Student: The target is a GNAT family protein from Pseudomonadota: MRLLYGEPERVAAWVTERIPDMVIEAGTYQAIGIVDDSENLIAGVIYNHYTGSDISMHVAAEHGRLWAKPEILHGLFAFPFNQLNCRRVTGFVDSTNLHTLSFDQKLGFRIEGRLRDATPHGDMFILGMTRKECRWLETKNGKIDQNRSAA

The starting binder is a nanobody, numbered sequentially along its chain: QVQLQESGGGLVQAGGSLRLSCAASGNTSRIISTGWYRQAPGKEREFVAGILGSNYTEYADSVKGRFTISRDNAKNTVYLQMNSLKPEDTAVYYCAVGRRLGFYSADGYDYWGQGTQVTVSS

Here is the predicted structure of the unmutated complex.
Amino acid sequence: MRLLYGEPERVAAWVTERIPDMVIEAGTYQAIGIVDDSENLIAGVIYNHYTGSDISMHVAAEHGRLWAKPEILHGLFAFPFNQLNCRRVTGFVDSTNLHTLSFDQKLGFRIEGRLRDATPHGDMFILGMTRKECRWLETKNGKIDQNRSAA
Amino acid sequence: QVQLQESGGGLVQAGGSLRLSCAASGNTSRIISTGWYRQAPGKEREFVAGILGSNYTEYADSVKGRFTISRDNAKNTVYLQMNSLKPEDTAVYYCAVGRRLGFYSADGYDYWGQGTQVTVSS
């Protein structure tokens, strides 16, 4: 299992198939995937709405939480925080998706707002994590793969 | 507010090398991405290589393994090292800078250079 860089269109197509009503335009996003040993996508992240301080993260995954290992999370958060020097990241979760909400809070996201009637099912939570709150940026004894661009 | 100067183009035999430079001046503090694009006669402008943030890079499939993009922050300059050049690499090469996250569309970049010609003879 490894991070997939440098194939943003493939990853974005895979993610948008799994997030209802998501529309994204060429050139406005970056994407990082997670692949299994057979090179099949099992999770992916679209990054968009970069402001300098902030960027939005949109995550889709299959097969539960097995992809969310410390080394993978390091790469996913090092991109906005270390490569782009963001001060925070922003997420969005349908208010009825309690499983994802719980997972994001365990990663270190905090609820910052609630958009009324923003989904077909009701409300949307706005989640945030600041750089200081992110525990995935530190490497321990050099065992986490360094974030590297794909060639 | 940002001026870009490309340099390093020229005529080279197939198999040769060139290094392009894109020097940025002016108010560069809001730039997060630099992309190299090329346009051959009668063709649309296409992505070649890009660098985003500190050192995240992407390459078009046609140049992977032959071209390398790099940056010298002290000089506000991005380089494109082009090795193993082919006649198909003949084009005008443009650098573009901005706050774009993606490279696979030339639309929406804030600033463009005037271009530098690369000609690869067989």

Where do they meet?

Tutor: The site includes the target's strand residues Gln30, Tyr47 and Ile55, helix residues Pro8, Glu9, Phe79, Gln83 and Leu84, and loops around Gly6, Gly27 and Tyr50. The binder reaches it with all three CDR loops. Structures and binding effects here are computed, not measured, and may be mistaken.

Student: What does p.Phe103Ile/p.Tyr104Asn/p.Ser105Thr do in CDR3?

Tutor: Predicted affinity increases, and this design becomes the reference. Binder Tyr104 lies against target Pro8 and Glu9, whereas Asn104 hydrogen-bonds to Glu9, plausibly because its amide suits a carboxylate. Ile103 grazes target Gln30, and Thr105 trades packing on target Ala26 for a light touch on Gly27. No substitution can be credited alone.

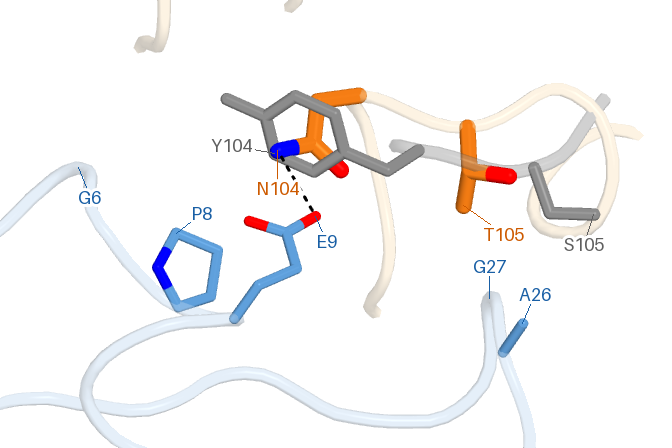
p.Tyr104Asn/p.Ser105Thr near target Pro8, Glu9, Ala26 and Gly27, with old side chains gray, new ones orange and target residues blue. Here and below, any dashes link polar atoms that lie close in one sampled model; the text goes by what most predictions agree on, which may be fewer bonds.

Student: And p.Ser54Ala/p.Leu101Phe/p.Asn104Tyr?

Tutor: The modelled interaction gets much weaker, with no reliable pose. In the reference, binder Leu101 nestles among target Tyr29, Tyr47, Tyr50 and Ile55, where a rigid ring may fit poorly. The design also removes the amide that bonds to target Glu9 and alters Ser54 beside target Gln83, so the cause is uncertain.

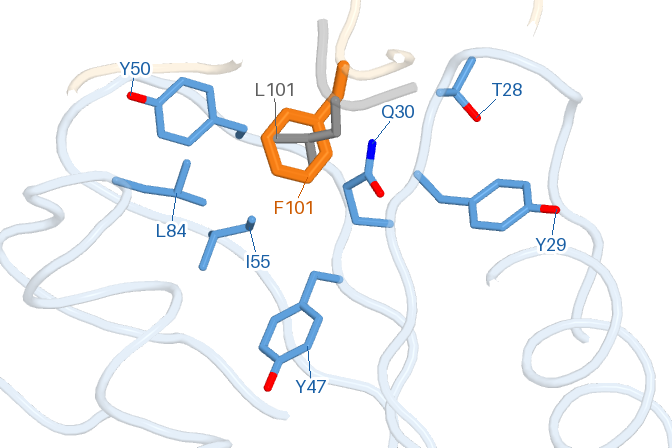
p.Leu101Phe amid target Tyr29, Tyr47, Tyr50 and Ile55.

Student: What about p.Asn55Val/p.Gly102Ser?

Tutor: This pair is expected to enhance affinity and is carried forward. In CDR2, Val55 gives up asparagine's hydrogen bond to target Asn147 but packs against Tyr5 and Gln83, keeping the backbone bond to Gln83. A nonpolar side chain may suit that aromatic neighbour. Binder Ser102 rests on target Gly27, replacing glycine's backbone bond there.

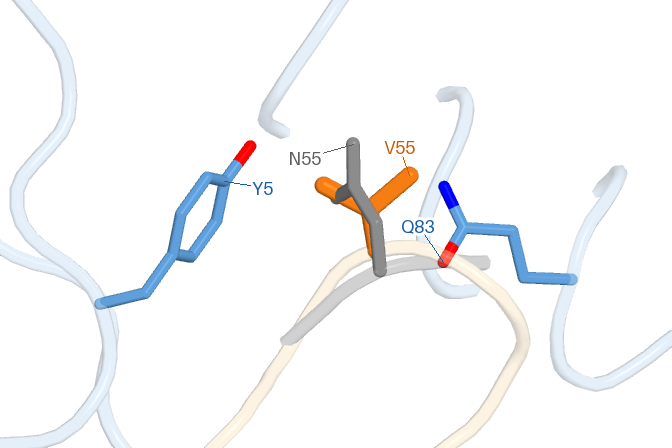
p.Asn55Val beside target Tyr5 and Gln83, with the old binder overlaid on the new pose.

Student: How does p.Ile32Leu/p.Gly53Asn/p.Ser102Tyr fare?

Tutor: Predicted affinity drops sharply, and no dependable pose emerges. The reference's CDR1 residue Ile32 contacts target Tyr50 and Leu84, Gly53 skims target Gln83 and Leu84, and Ser102 meets target Gly27. Enlarging those two small residues could crowd the interface, though the reshaped side chain at 32 may also matter.

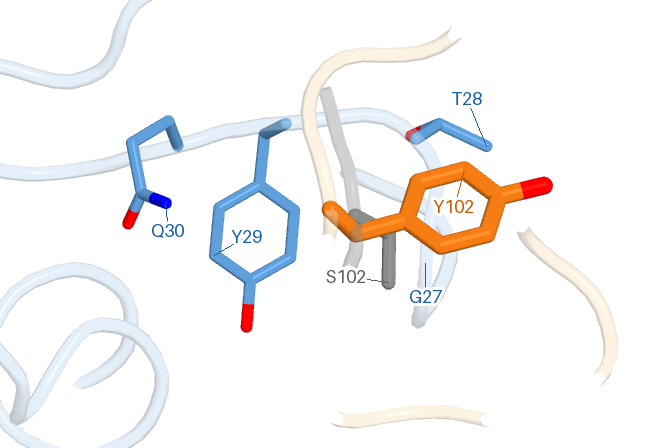
p.Ser102Tyr near target Gly27, Thr28, Tyr29 and Gln30.

Student: What follows from p.Val55Ile/p.Leu101Ala?

Tutor: It is predicted to destabilize the complex greatly, leaving the binder's placement unresolved. Isoleucine only modestly enlarges Val55, next to target Tyr5. Alanine removes most of the side chain that fills the target's tyrosine-lined pocket, so lost hydrophobic burial is the likelier explanation.

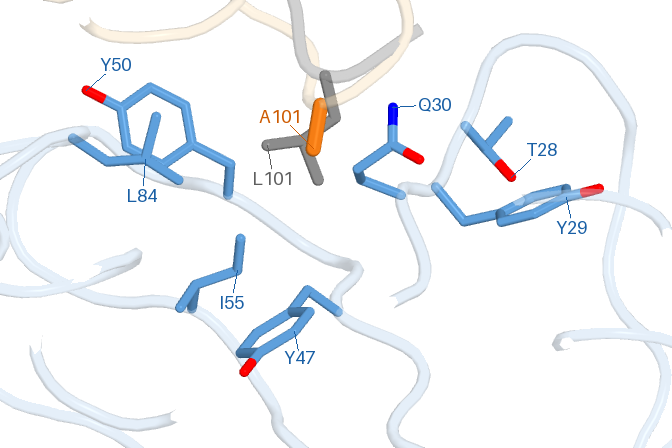
p.Leu101Ala among target Tyr29, Tyr47, Tyr50 and Ile55.

Student: And p.Ile103Val/p.Asn104Thr?

Tutor: The predicted effect is negative. Binder Val103 brushes target Gln30 just as isoleucine does, but Thr104 loses the hydrogen bond to target Glu9 and finds no lasting partner. Threonine's hydroxyl may not reach as far as asparagine's amide.

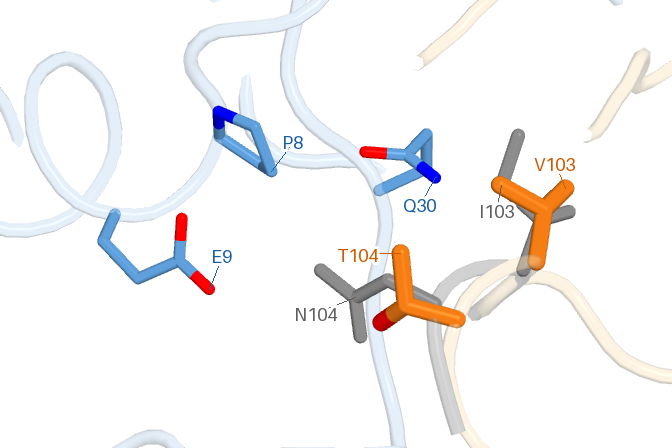
p.Ile103Val/p.Asn104Thr with target Pro8, Glu9 and Gln30.

Student: What happens with p.Glu58Tyr/p.Leu101Trp?

Tutor: Predicted affinity decreases steeply. Binder Tyr58 still lies on target Gly6 and Pro8 but lacks glutamate's hydrogen bond to Gln30. Trp101 spreads onto target Gln30 and Leu84, yet loses its backbone bond to Gln30. Nearby, binder Ser102 leaves target Gly27 and Asn104 releases Glu9, suggesting that the bulky indole displaces CDR3.

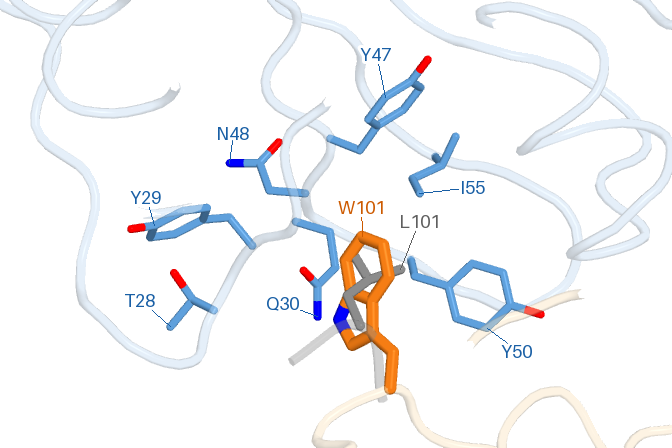
p.Leu101Trp among target Tyr29, Gln30, Tyr47 and Tyr50.

Student: How about p.Tyr56Leu/p.Ile103Thr?

Tutor: The modelled interaction becomes far weaker. Binder Tyr56 packs on target Tyr5, Gly6, Gln30 and Ile32, and hydrogen-bonds to Gln30 and the Gly6 backbone. Leucine keeps some packing and reaches target Phe79, but loses those bonds, while binder Glu58 disengages too. Thr103 retains a glancing contact with target Gln30, so the changes around 56 look more important.

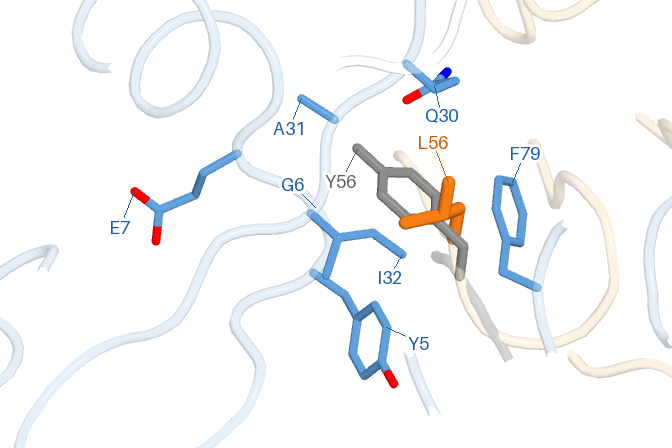
p.Tyr56Leu near target Tyr5, Gly6, Gln30 and Phe79.

Student: And p.Leu52Ser/p.Leu101Phe?

Tutor: This is expected to reduce affinity severely, and it yields no trustworthy pose. Binder Leu52 covers target Gln30, Phe79 and Leu84, a largely greasy patch that small, polar serine probably serves poorly. Phe101 again accompanies an unresolved complex, although never as the only substitution.

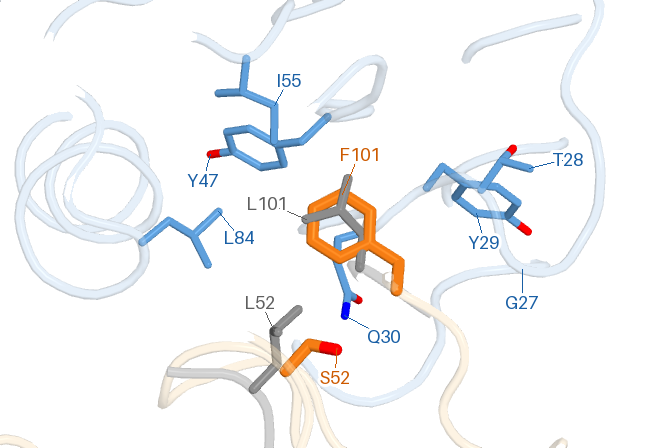
p.Leu52Ser/p.Leu101Phe with target Tyr29, Gln30, Tyr47 and Leu84.

Student: What does p.Ser54Ala/p.Tyr56Leu/p.Leu101Ile give?

Tutor: Predicted affinity decreases. Binder Ala54 keeps the backbone bond to target Gln83, but Leu56 again lacks tyrosine's hydrogen bonds. Ile101 holds target Tyr29, Tyr50 and Ile55 while losing Tyr47 and Asn48, perhaps because it branches nearer the backbone. The contacts don't explain why this decline is smaller than in the other Leu56 design.

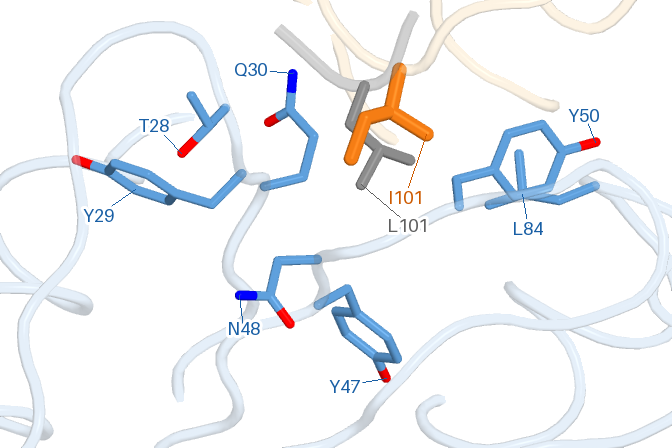
p.Leu101Ile beside target Tyr29, Tyr47, Asn48 and Tyr50.

Student: What about p.Glu58Gln/p.Arg100Gln?

Tutor: The pair is predicted to stabilize the complex, making this the new reference. Binder Gln58 stays on target Gly6 and Pro8 without the bond to Gln30, and Gln100 grazes target Gly27, where arginine has no steady contact. Binder Tyr56 gains packing on target Ala31 and Phe79, plus a bond to the Ala31 backbone. Removing negative charge near target Glu9 might help, but the substitutions aren't separated.

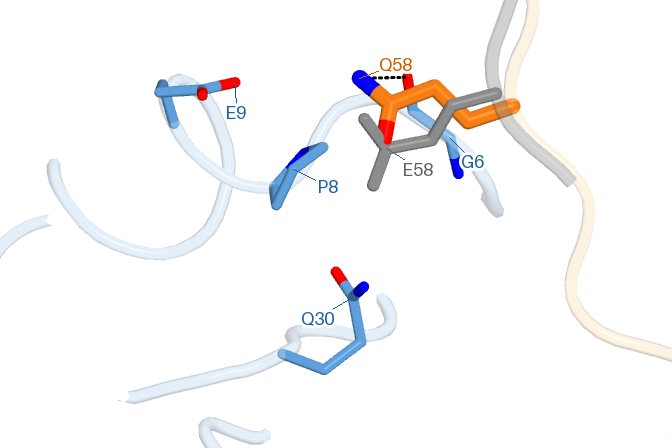
p.Glu58Gln near target Gly6, Pro8, Glu9 and Gln30.

Student: And p.Leu52Gln/p.Gln58Val/p.Ser102Leu?

Tutor: The predicted effect is strongly negative. Binder Gln52 gains a hydrogen bond to target Gln30, but puts a polar amide against Phe79 and Leu84, which may be costly. Val58 loses target Pro8, and although Leu102 still meets target Gly27, neighbouring Leu101 slips off target Tyr47.

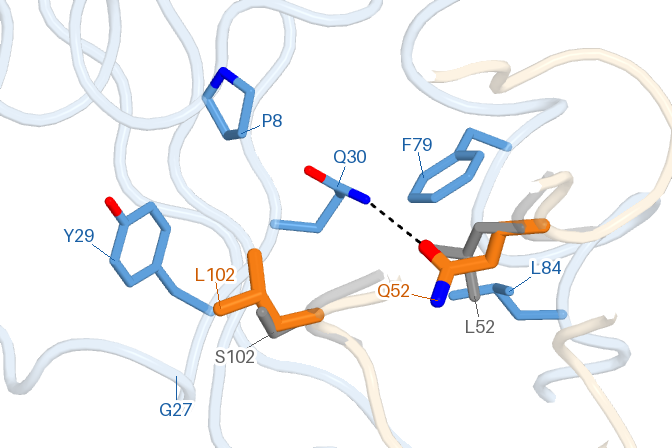
p.Leu52Gln/p.Ser102Leu with target Gly27, Gln30, Phe79 and Leu84.

Student: How does p.Leu52Trp/p.Ser54Asn/p.Thr57Ala turn out?

Tutor: The modelled interaction weakens greatly, even though binder Asn54 adds a hydrogen bond to target Gln83. Trp52 loses target Leu84, Ala57 lacks threonine's backbone bond to target Gly6, and binder Leu101 again parts from target Tyr47. An oversized ring at 52 could be shifting the whole binder.

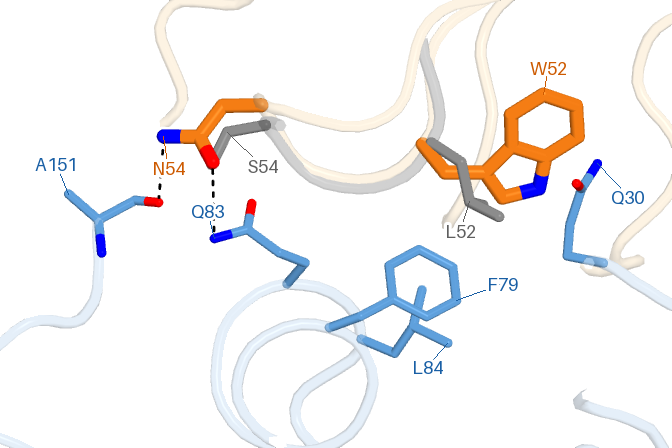
p.Leu52Trp/p.Ser54Asn near target Gln30, Phe79, Gln83 and Leu84.

Student: What of p.Leu52Val/p.Arg99Met?

Tutor: Predicted affinity is essentially unchanged, so the reference stays. Binder Val52 keeps target Phe79 but loses Gln30 and Leu84. Met99 packs against target Tyr50 and Thr51, whereas arginine only skims Tyr50. The loss and gain may cancel, or both may be minor.

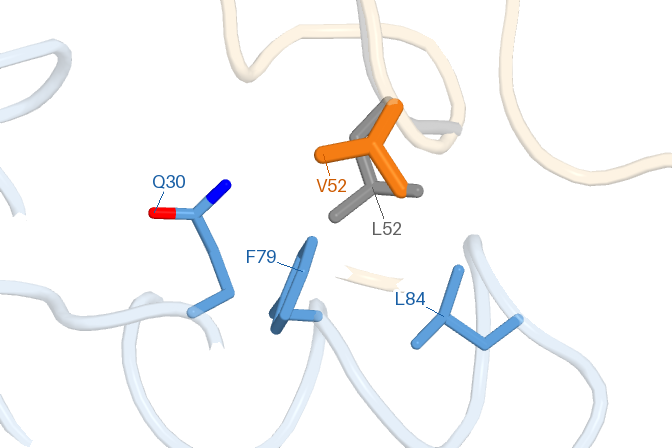
p.Leu52Val beside target Gln30, Phe79 and Leu84.

Student: And p.Tyr56Glu/p.Leu101Ser?

Tutor: This is expected to reduce affinity drastically, with no credible pose. Glutamate puts a charge where binder Tyr56 lies against target Tyr5, Ile32 and Phe79, and serine can hardly fill Leu101's hydrophobic pocket. Either could be enough.

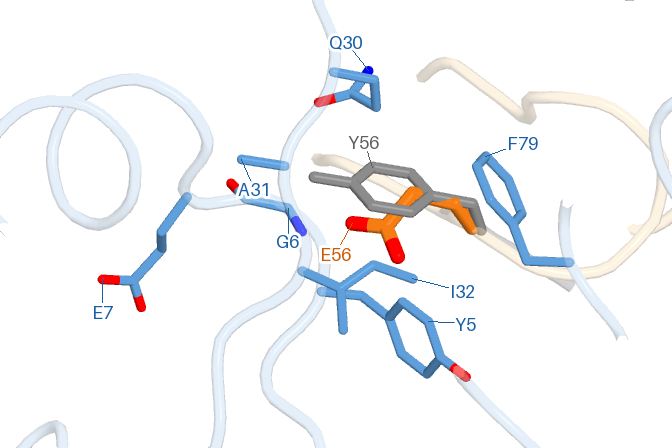
p.Tyr56Glu near target Tyr5, Gly6, Gln30 and Phe79, with the variant overlaid on the earlier design's pose.

Student: Which design is best overall?

Tutor: The one carrying p.Asn55Val/p.Glu58Gln/p.Arg100Gln/p.Gly102Ser/p.Phe103Ile/p.Tyr104Asn/p.Ser105Thr. Its predicted affinity is far above the starting binder's, and its interface is modelled with confidence.

Its sequence is: QVQLQESGGGLVQAGGSLRLSCAASGNTSRIISTGWYRQAPGKEREFVAGILGSVYTQYADSVKGRFTISRDNAKNTVYLQMNSLKPEDTAVYYCAVGRQLSINTADGYDYWGQGTQVTVSS

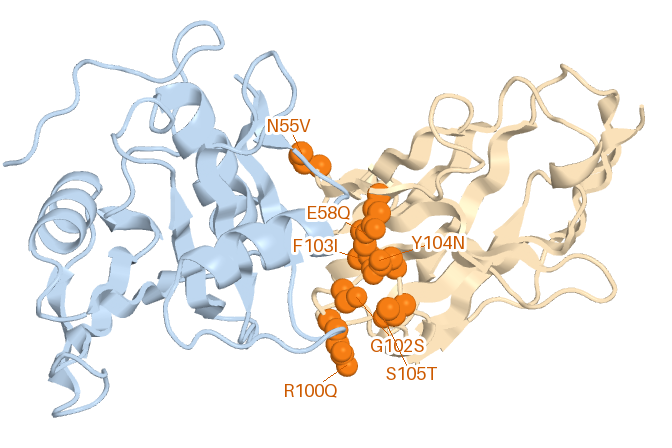
The whole final complex, with the target pale blue, the binder pale orange and side chains that differ from the start as orange spheres.

Student: So what does this target want from a binder?

Tutor: The predictions favor two anchors. Binder Leu101 fills the pocket of target Tyr29, Tyr47, Asn48, Tyr50 and Ile55. Binder Tyr56 combines aromatic packing with hydrogen bonds to target Gly6, Gln30 and Ala31. Every design replacing either fares worse, though always with other substitutions present.

Around them, the predictions favor medium-sized aliphatic residues: Ile32 against target Tyr50 and Leu84, leucine or possibly valine at 52 against target Phe79, and Val55 against target Tyr5. They also favor neutral Gln58 over target Pro8, small Ser102 at target Gly27, and Asn104 bonding to target Glu9, with backbone bonds from Ser54 and Thr57 preserved.

They argue against shrinking or enlarging binder residue 101, polar or very large side chains at 52, and bulk at 102. An extra contact is not expected to help if it unseats the anchors or their neighbours.